# Tuning a nanobody against a Verticillium cyanovirin-N domain-containing protein

Target sequence, possibly a single domain of the protein: MHVTKSLTALLALSTGAVSYKIRIFSSRDCSAGGGAAQEINVEDNTCRWNDNLRVNARSFRVLAYGAGRQRAEFYDSGCFPGTSAVIQSFWADGGSDQFKKDRCINLSRVARAYASWSR

Starting nanobody: QVQLQESGGGLVQAGGSLRLSCTVSGRLSRTGFLGWFRQAAGKGREFVAAMNVGNGNTYHTDSVKGRFTISKDSAKNTMYLQMNSLKPEDTAVYYCAHWTPISFDSGPPFSVNWGQGTQVTVSS

Predicted structure:
């Protein structure tokens, strides 16, 4: 059993294949007028929550689709039950009409956490 | 089925420290979280800290950042909450929990298993 070749191939596949990528904006309509924007990757089956997030998002653009059967879920507080709520959710692979490249999506409330869950 | 048992609560003076333990039995979901919530008398249960089971990332509510640290000892199937610089407003019943995302059109986004709780009382 030769593991070296498999590890190299796996490393190459992991460089961007297992996440969706978005640009989030503190303004609505993905306004280009501020430094209050940020590009983030959201890896499969995880939640970005208080993790190098400097923008409380009011709108976003899709930069890269995620895997099939992953749902992008956006939360107003964090990835926890009770007082945190799902704002909006989308198929991360672009199967949802709204989650499309080169489209600005306005959020119904400010998003503070971003997840990708297998559905 | 996951079962959770808290221990380590008690009475402590303000400025003091306490370590809570949560012993886990059963299968944890790799897409889920282990964590701590607390409920002060007459109030709702609130989020304190969490750890993602699959990748080990941790999360803390703002009021406890820098004072509380969540950790895990996998050999003992035990999660901990180290609580430093305790304040009277930290007084609450602390619950260990395991929650996982669930697929649905409406209703809550997570399924939650709760422990029974342990009392922490911080005197001034």
């Amino acid at each position: 059993m030769h593991v070296t070749k498999s590890l190299t191939a796996l490393l190459a596949l992991s460089t961007g294949a297992v996440s969706y990528k978005i640009r989030i904006f503190s303004s609505r309509d993905c306004s280009a007028g501020g430094g209050a924007a940020q590009e983030i990757n959201v890896e499969d089956n995880t939640c970005r929550w208080n993790d190098n997030l400097r923008v409380n998002a009011r709108s976003f653009r899709v930069l890269a689709y995620g895997a099939g059967r992953q749902r992008a879920e956006f939360y107003d507080s964090g990835c926890f039950p009770g007082t945190s709520a799902v704002i909006q959710s989308f198929w991360a692979d672009g199967g949802s009409d709204q989650f499309k490249k080169d489209r600005c999506i306005n959020l119904s409330r400010v998003a503070r956490a971003y997840a990708s869950w297998s559905r | 089925q996951v079962q959770l048992q808290e221990s380590g609560g008690g009475l402590v003076q303000a400025g003091g420290s306490l370590r809570l333990s949560c012993t886990v039995s059963g299968r944890l979901s790799r897409t889920g979280f282990l964590g701590w919530f607390r409920q002060a008398a007459g109030k709702g249960r609130e989020f304190v800290a969490a750890m993602n089971v699959g990748n080990g990332n941790t999360y803390h509510t703002d009021s406890v950042k820098g004072r509380f640290t969540i950790s895990k000892d996998s050999a003992k199937n035990t999660m901990y909450l180290q609580m430093n610089s305790l304040k009277p407003e930290d007084t609450a019943v602390y619950y260990c929990a395991h929650w996982t995302p669930i697929s649905f059109d409406s209703g809550p986004p997570f399924s939650v298993n709760w422990g029974q709780g342990t009392q922490v009382t911080v005197s001034s």

Residues are numbered sequentially along each chain, without an antibody numbering scheme. All structures and binding effects here were computed, and experiments would be needed to confirm them.

The target site combined strand residues, including N45, T46, C47, Y75 and W117, with loop residues such as W49, C79, F80, P81 and R119. The starting binder met this aromatic-rich surface with all three CDR loops and with framework residues F37 and F47. It served as the first lead.

## Step 1: Y59R

Arginine replaced Y59 in CDR2, which lay against target W49 and hydrogen-bonded to the target's C47 backbone. With this change, predicted affinity fell, and the lead was kept.

R59 still touched target W49, adding a hydrogen bond to the N50 backbone and a salt bridge with D51. Elsewhere, binder D105 paired with target R119, while binder F33 left target W117. The new polar contacts apparently could not repay the altered packing.

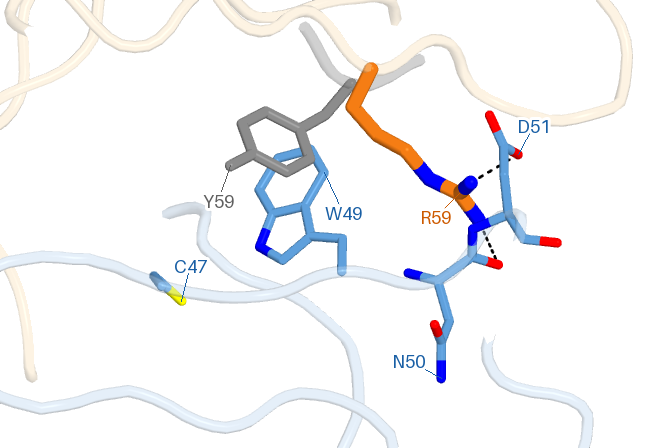
Y59R near target C47, W49, N50 and D51, with the old side chain gray, the new one orange and target residues blue. In every panel, a dashed line is a polar contact in that particular model; the discussion ignores those that don't recur across predictions.

## Step 2: A50I/V112Y

Two side chains grew: A50 in CDR2, which touched target W49, and V112 in CDR3, which touched target P81. The computed verdict was strongly destabilizing for binding, and both changes were dropped.

The variant could not be placed reliably on the target. Crowding was plausible, but neither change could be singled out.

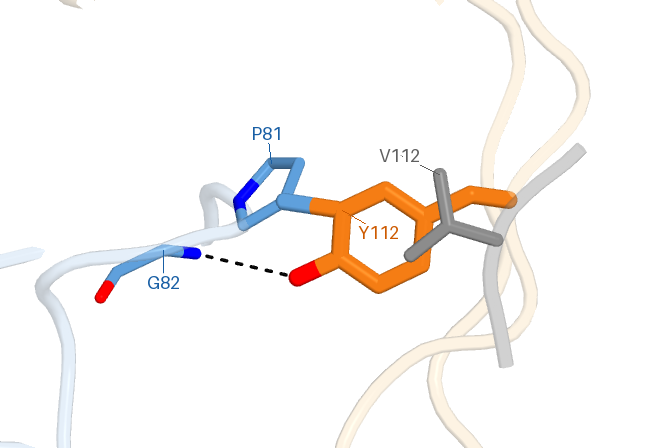
V112Y beside target P81 and G82.

## Step 3: S103Y

S103 in CDR3, which only grazed target R119, became tyrosine. In this binder, the change was predicted to be roughly neutral, so serine stayed.

Y103 rested against target W117, S118 and R119, while binder Y59 lost its hydrogen bond to target C47. Gain and loss may have cancelled.

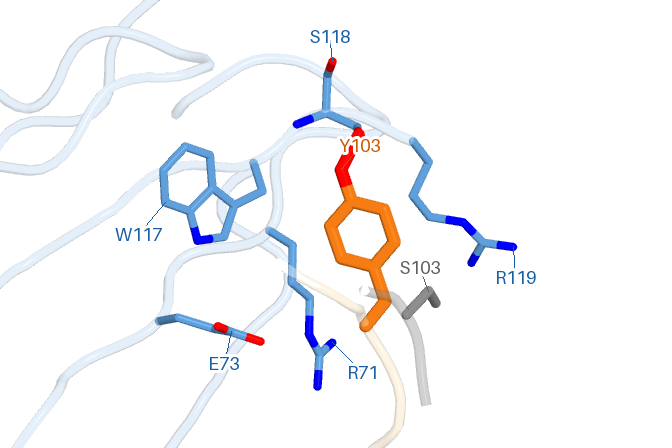
S103Y with target R71, E73, W117, S118 and R119.

## Step 4: Y59W/F110Y

Binder Y59, next to target C47 and W49, became tryptophan. F110 in CDR3, nestled among target Y75, C79, F80 and P81, became tyrosine. The variant was predicted to underperform the current lead by a wide margin and was set aside.

No dependable binding arrangement emerged. Burying a hydroxyl at 110 or fitting a larger ring at 59 could have been costly.

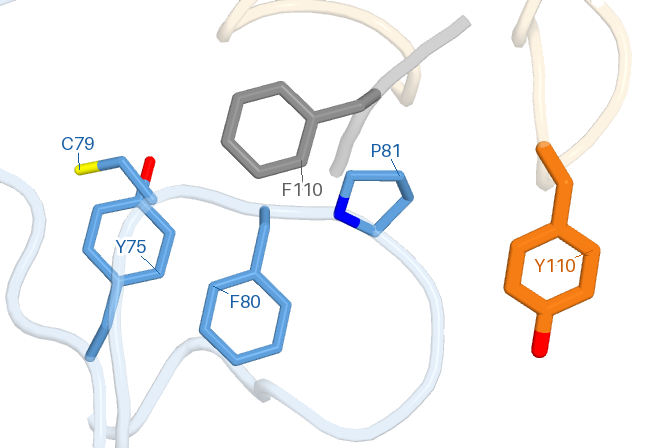
F110Y overlaid on the earlier design's pose, with target Y75, C79, F80 and P81.

## Step 5: F33V/Y59F

F33 in CDR1, which contacted target C79 and W117, shrank to valine, and binder Y59 lost the hydroxyl that bonded to target C47. With both changes in place, modelled affinity fell sharply, and neither was retained.

The complex was too uncertain to read contacts from. Valine may have left a gap, although its effect was not isolated.

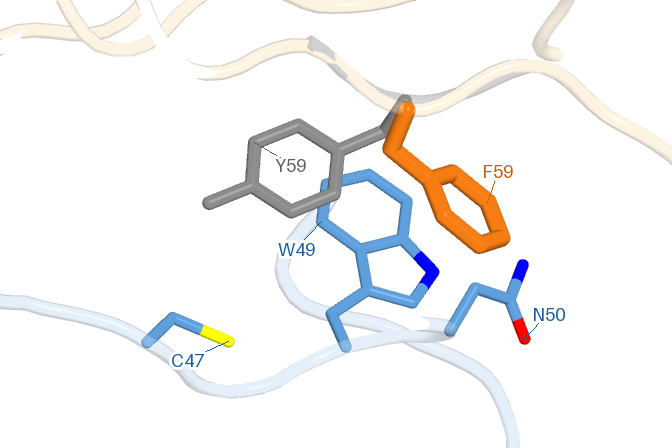
Y59F overlaid on the earlier design's pose, with target C47, W49 and N50.

## Step 6: N52F

N52 in CDR2, in marginal contact with target T46, became phenylalanine. The change was computed to stabilize binding, and this variant became the current lead.

F52 lay against target N45, T46 and W117, and binder F33 gained contact with target W49. The ring probably filled space that the shorter, polar asparagine had left open.

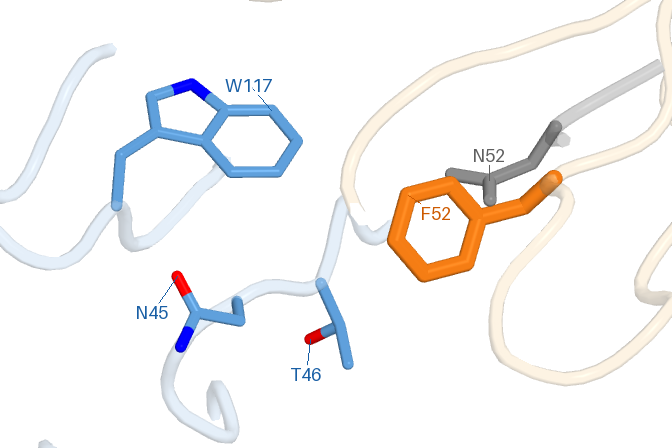
N52F with target N45, T46 and W117.

## Step 7: Y59R/V112I

In the N52F lead, arginine replaced Y59, beside target C47 and W49, and isoleucine replaced V112, beside target P81. The pair was a large setback for predicted binding and was discarded.

R59 hydrogen-bonded to the target's W49 backbone and formed a salt bridge with D51, while I112 stayed on target P81. Binder P109 reached target Y75, but binder F33 lost target W49. Again, a salt bridge seemed a poor trade for tyrosine, though V112I may have contributed.

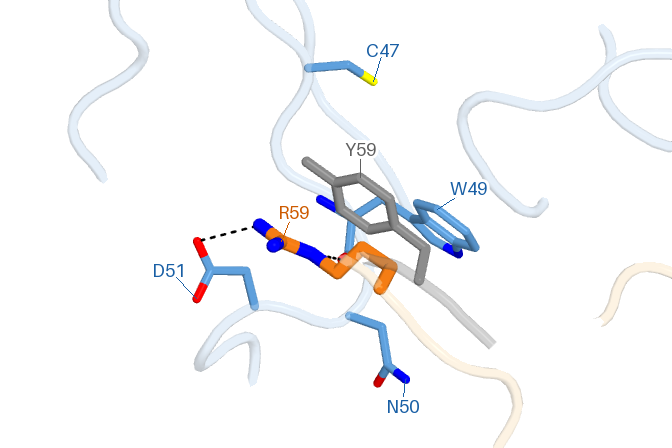
Y59R with target C47, W49, N50 and D51.

## Step 8: A50S/P109F

Binder A50, against target W49, became serine, and P109 in CDR3, against target V86, became phenylalanine. This binder fell far short of the current lead in the predictions and was not kept.

S50 scarcely reached target W49, and F109 found no consistent partner. Polar serine may have suited the indole surface poorly, and the added ring supplied no compensating contact.

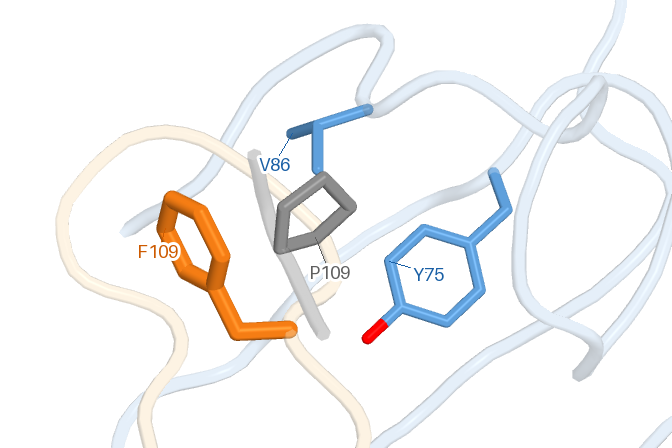
P109F near target Y75 and V86.

## Step 9: W99Y/I102Y

Two CDR3 residues became tyrosine. W99 had hydrogen-bonded to the target's C79 backbone and covered F80 and P81, while the I102 backbone had bonded to target R119. With these changes, expected affinity declined, so the lead stood.

The binder shifted and both hydrogen bonds disappeared, although Y99 kept its packing partners and Y102 reached target W117. Contacts were also lost in CDR1 and gained in CDR2. Tyrosine perhaps could not reproduce the geometry of tryptophan's NH donor.

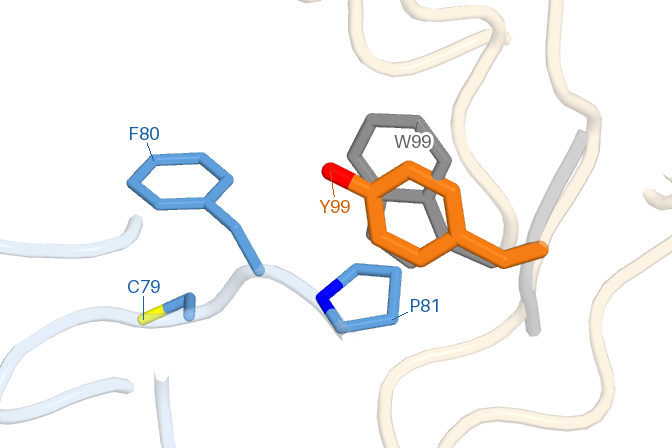
W99Y with target C79, F80 and P81, the old binder superimposed on the new pose.

## Step 10: F52K

Lysine replaced binder F52, which had covered target N45, T46 and W117. The calculations judged this strongly destabilizing for binding, and phenylalanine remained.

K52 only brushed target T46. Binder T31 also lost target N45, and binder Y59 lost its hydrogen bond. Together with step 6, this suggested that the patch preferred a broad hydrophobic face to a polar or charged side chain.

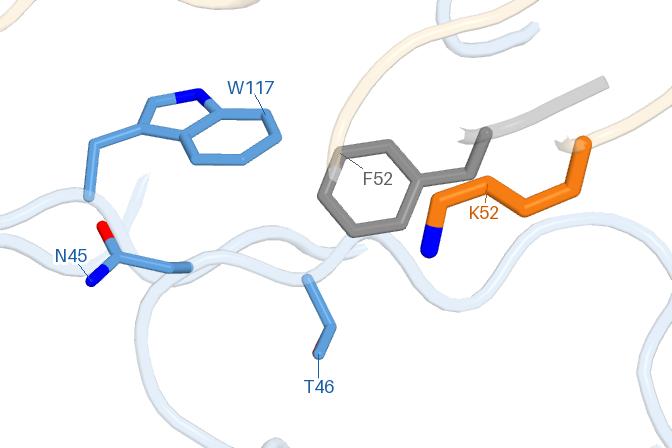
F52K with target N45, T46 and W117.

## Step 11: S103H/P109G

In CDR3, histidine replaced S103, at the edge of target R119, and glycine replaced P109, against target V86. Introduced together, they improved predicted binding and joined N52F in the current lead.

H103 touched target S118 and R119 only lightly, while the G109 backbone hydrogen-bonded to target E73. Binder F33 gained target C47, and binder F104 gained target S118. Glycine offers flexibility and a backbone NH that proline lacks, a plausible explanation, although neither change was tested alone. The gain came despite binder F52 losing target N45 and binder Y59 losing its hydrogen bond.

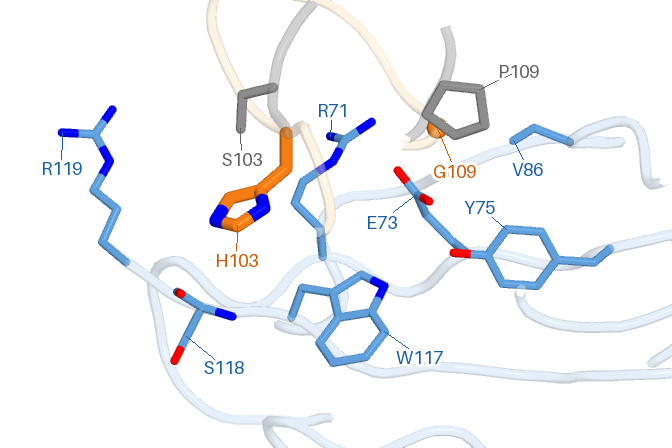
S103H/P109G with target R71, E73, Y75, V86, W117, S118 and R119.

## Step 12: F33W/F104W

Two binder phenylalanines became tryptophan. F33 had contacted target C47, W49, C79 and W117, and F104 in CDR3 had contacted target R71, W91, S118 and R119. The variant was modelled to bind far less well than the current lead and was dropped.

W33 retained only target C47 and C79, while W104 touched target R71 and W117. Binder F52 left target T46, and the bond to target E73 vanished. The larger rings probably disturbed a close fit.

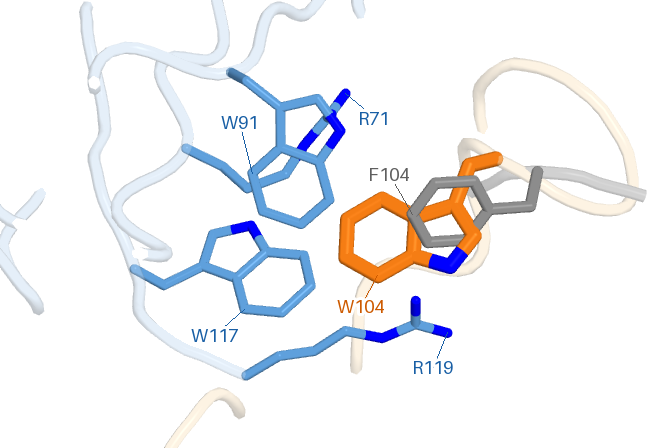
F104W with target R71, W91, W117 and R119, the old binder superimposed on the new pose.

## Step 13: F33Y

A hydroxyl was added to binder F33, amid target C47, W49, C79 and W117. Predicted affinity dropped steeply, and the lead was unchanged.

Y33 hydrogen-bonded to the target's C47 backbone but lost W117. The binder moved, with its T31 leaving target W117 and its F37 leaving target F80, among other rearrangements. Accommodating the hydroxyl apparently cost more packing than the bond was worth.

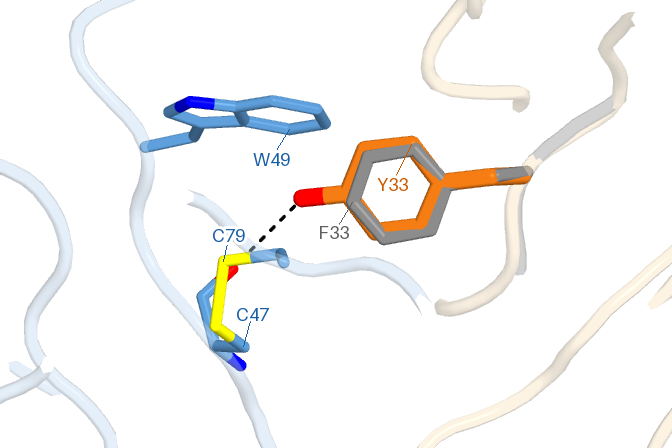
F33Y with target C47, W49 and C79, the old binder superimposed on the new pose.

## Step 14: A50L/G109D

Binder A50, beside target W49, became leucine, and binder G109, bonded to target E73, became aspartate. The combination was a major setback for computed binding and was rejected.

No trustworthy complex was obtained. Leucine may have crowded target W49, or aspartate may have repelled target E73.

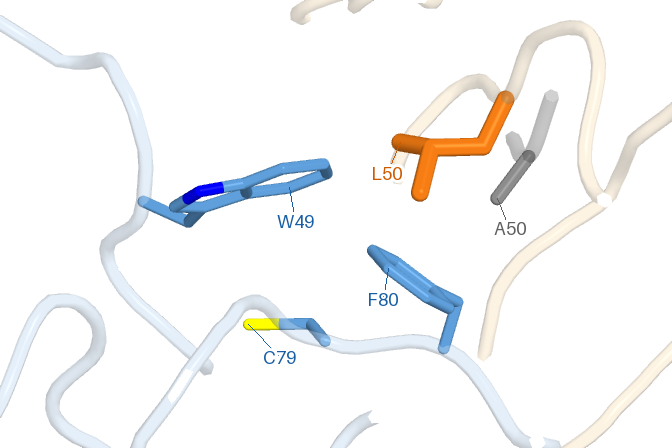
A50L with target W49, C79 and F80.

## Step 15: Y59I/F104T

Isoleucine replaced binder Y59, on target W49, and threonine replaced binder F104, among target R71, W91, S118 and R119. This variant trailed the current lead badly in predicted binding and was not adopted.

I59 still met target W49, but T104 made no lasting contact. The binder shifted, losing its T31 contacts and the bond to target E73. Removing the ring at 104 was a plausible cause, though Y59I could have shared the blame.

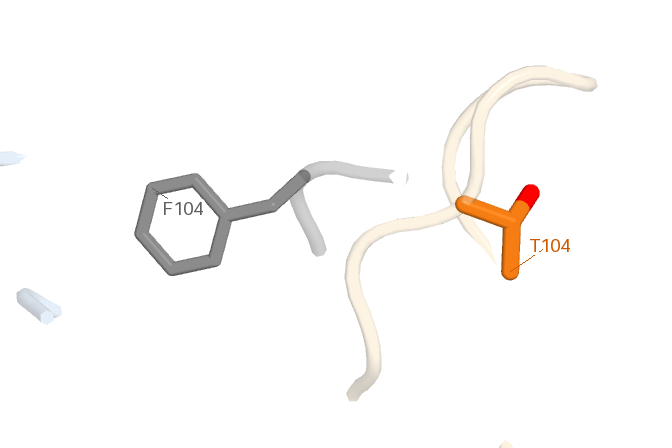
F104T, with the old binder superimposed on the new pose and no target residue near enough to draw.

## The final design

The best design, from step 11, carried N52F/S103H/P109G. It was predicted to bind far better than the starting nanobody, with a confidently modelled interface.

Final sequence: QVQLQESGGGLVQAGGSLRLSCTVSGRLSRTGFLGWFRQAAGKGREFVAAMFVGNGNTYHTDSVKGRFTISKDSAKNTMYLQMNSLKPEDTAVYYCAHWTPIHFDSGPGFSVNWGQGTQVTVSS

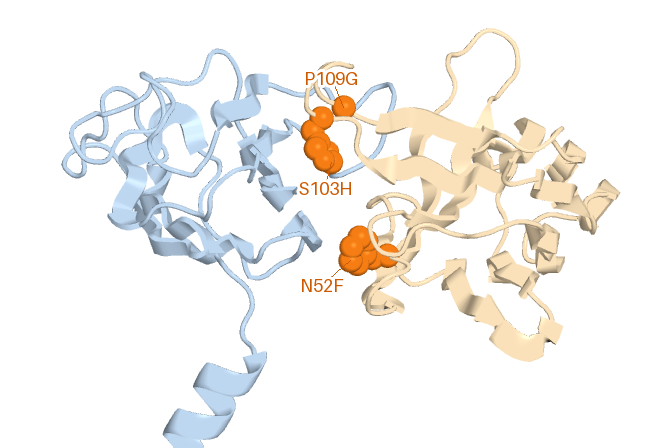
The final complex, with the target pale blue, the binder pale orange and the changed side chains as orange spheres.

## What this target wants from a binder

The predictions favored a closely fitted aromatic interface. Phenylalanine was preferred at binder position 33, between target W49 and W117, and at 52, over target T46 and W117. Single changes supported both choices, as well as tyrosine over arginine at 59.

Paired changes gave less direct support to a small alanine at 50, tryptophan's hydrogen-bond donor at 99, phenylalanines at 104 and 110, and a compact valine at 112. Binder F37, F47, W99, F110 and V112 together surrounded the target's C79–P81 loop. Glycine at 109, its backbone bonded to target E73, was favored alongside histidine at the comparatively tolerant position 103.

The predictions argued against enlarging or hydroxylating binder F33, placing lysine at 52 and, more tentatively, adding bulk or polarity at 50. New hydrogen bonds and salt bridges did not rescue designs that gave up central aromatic packing.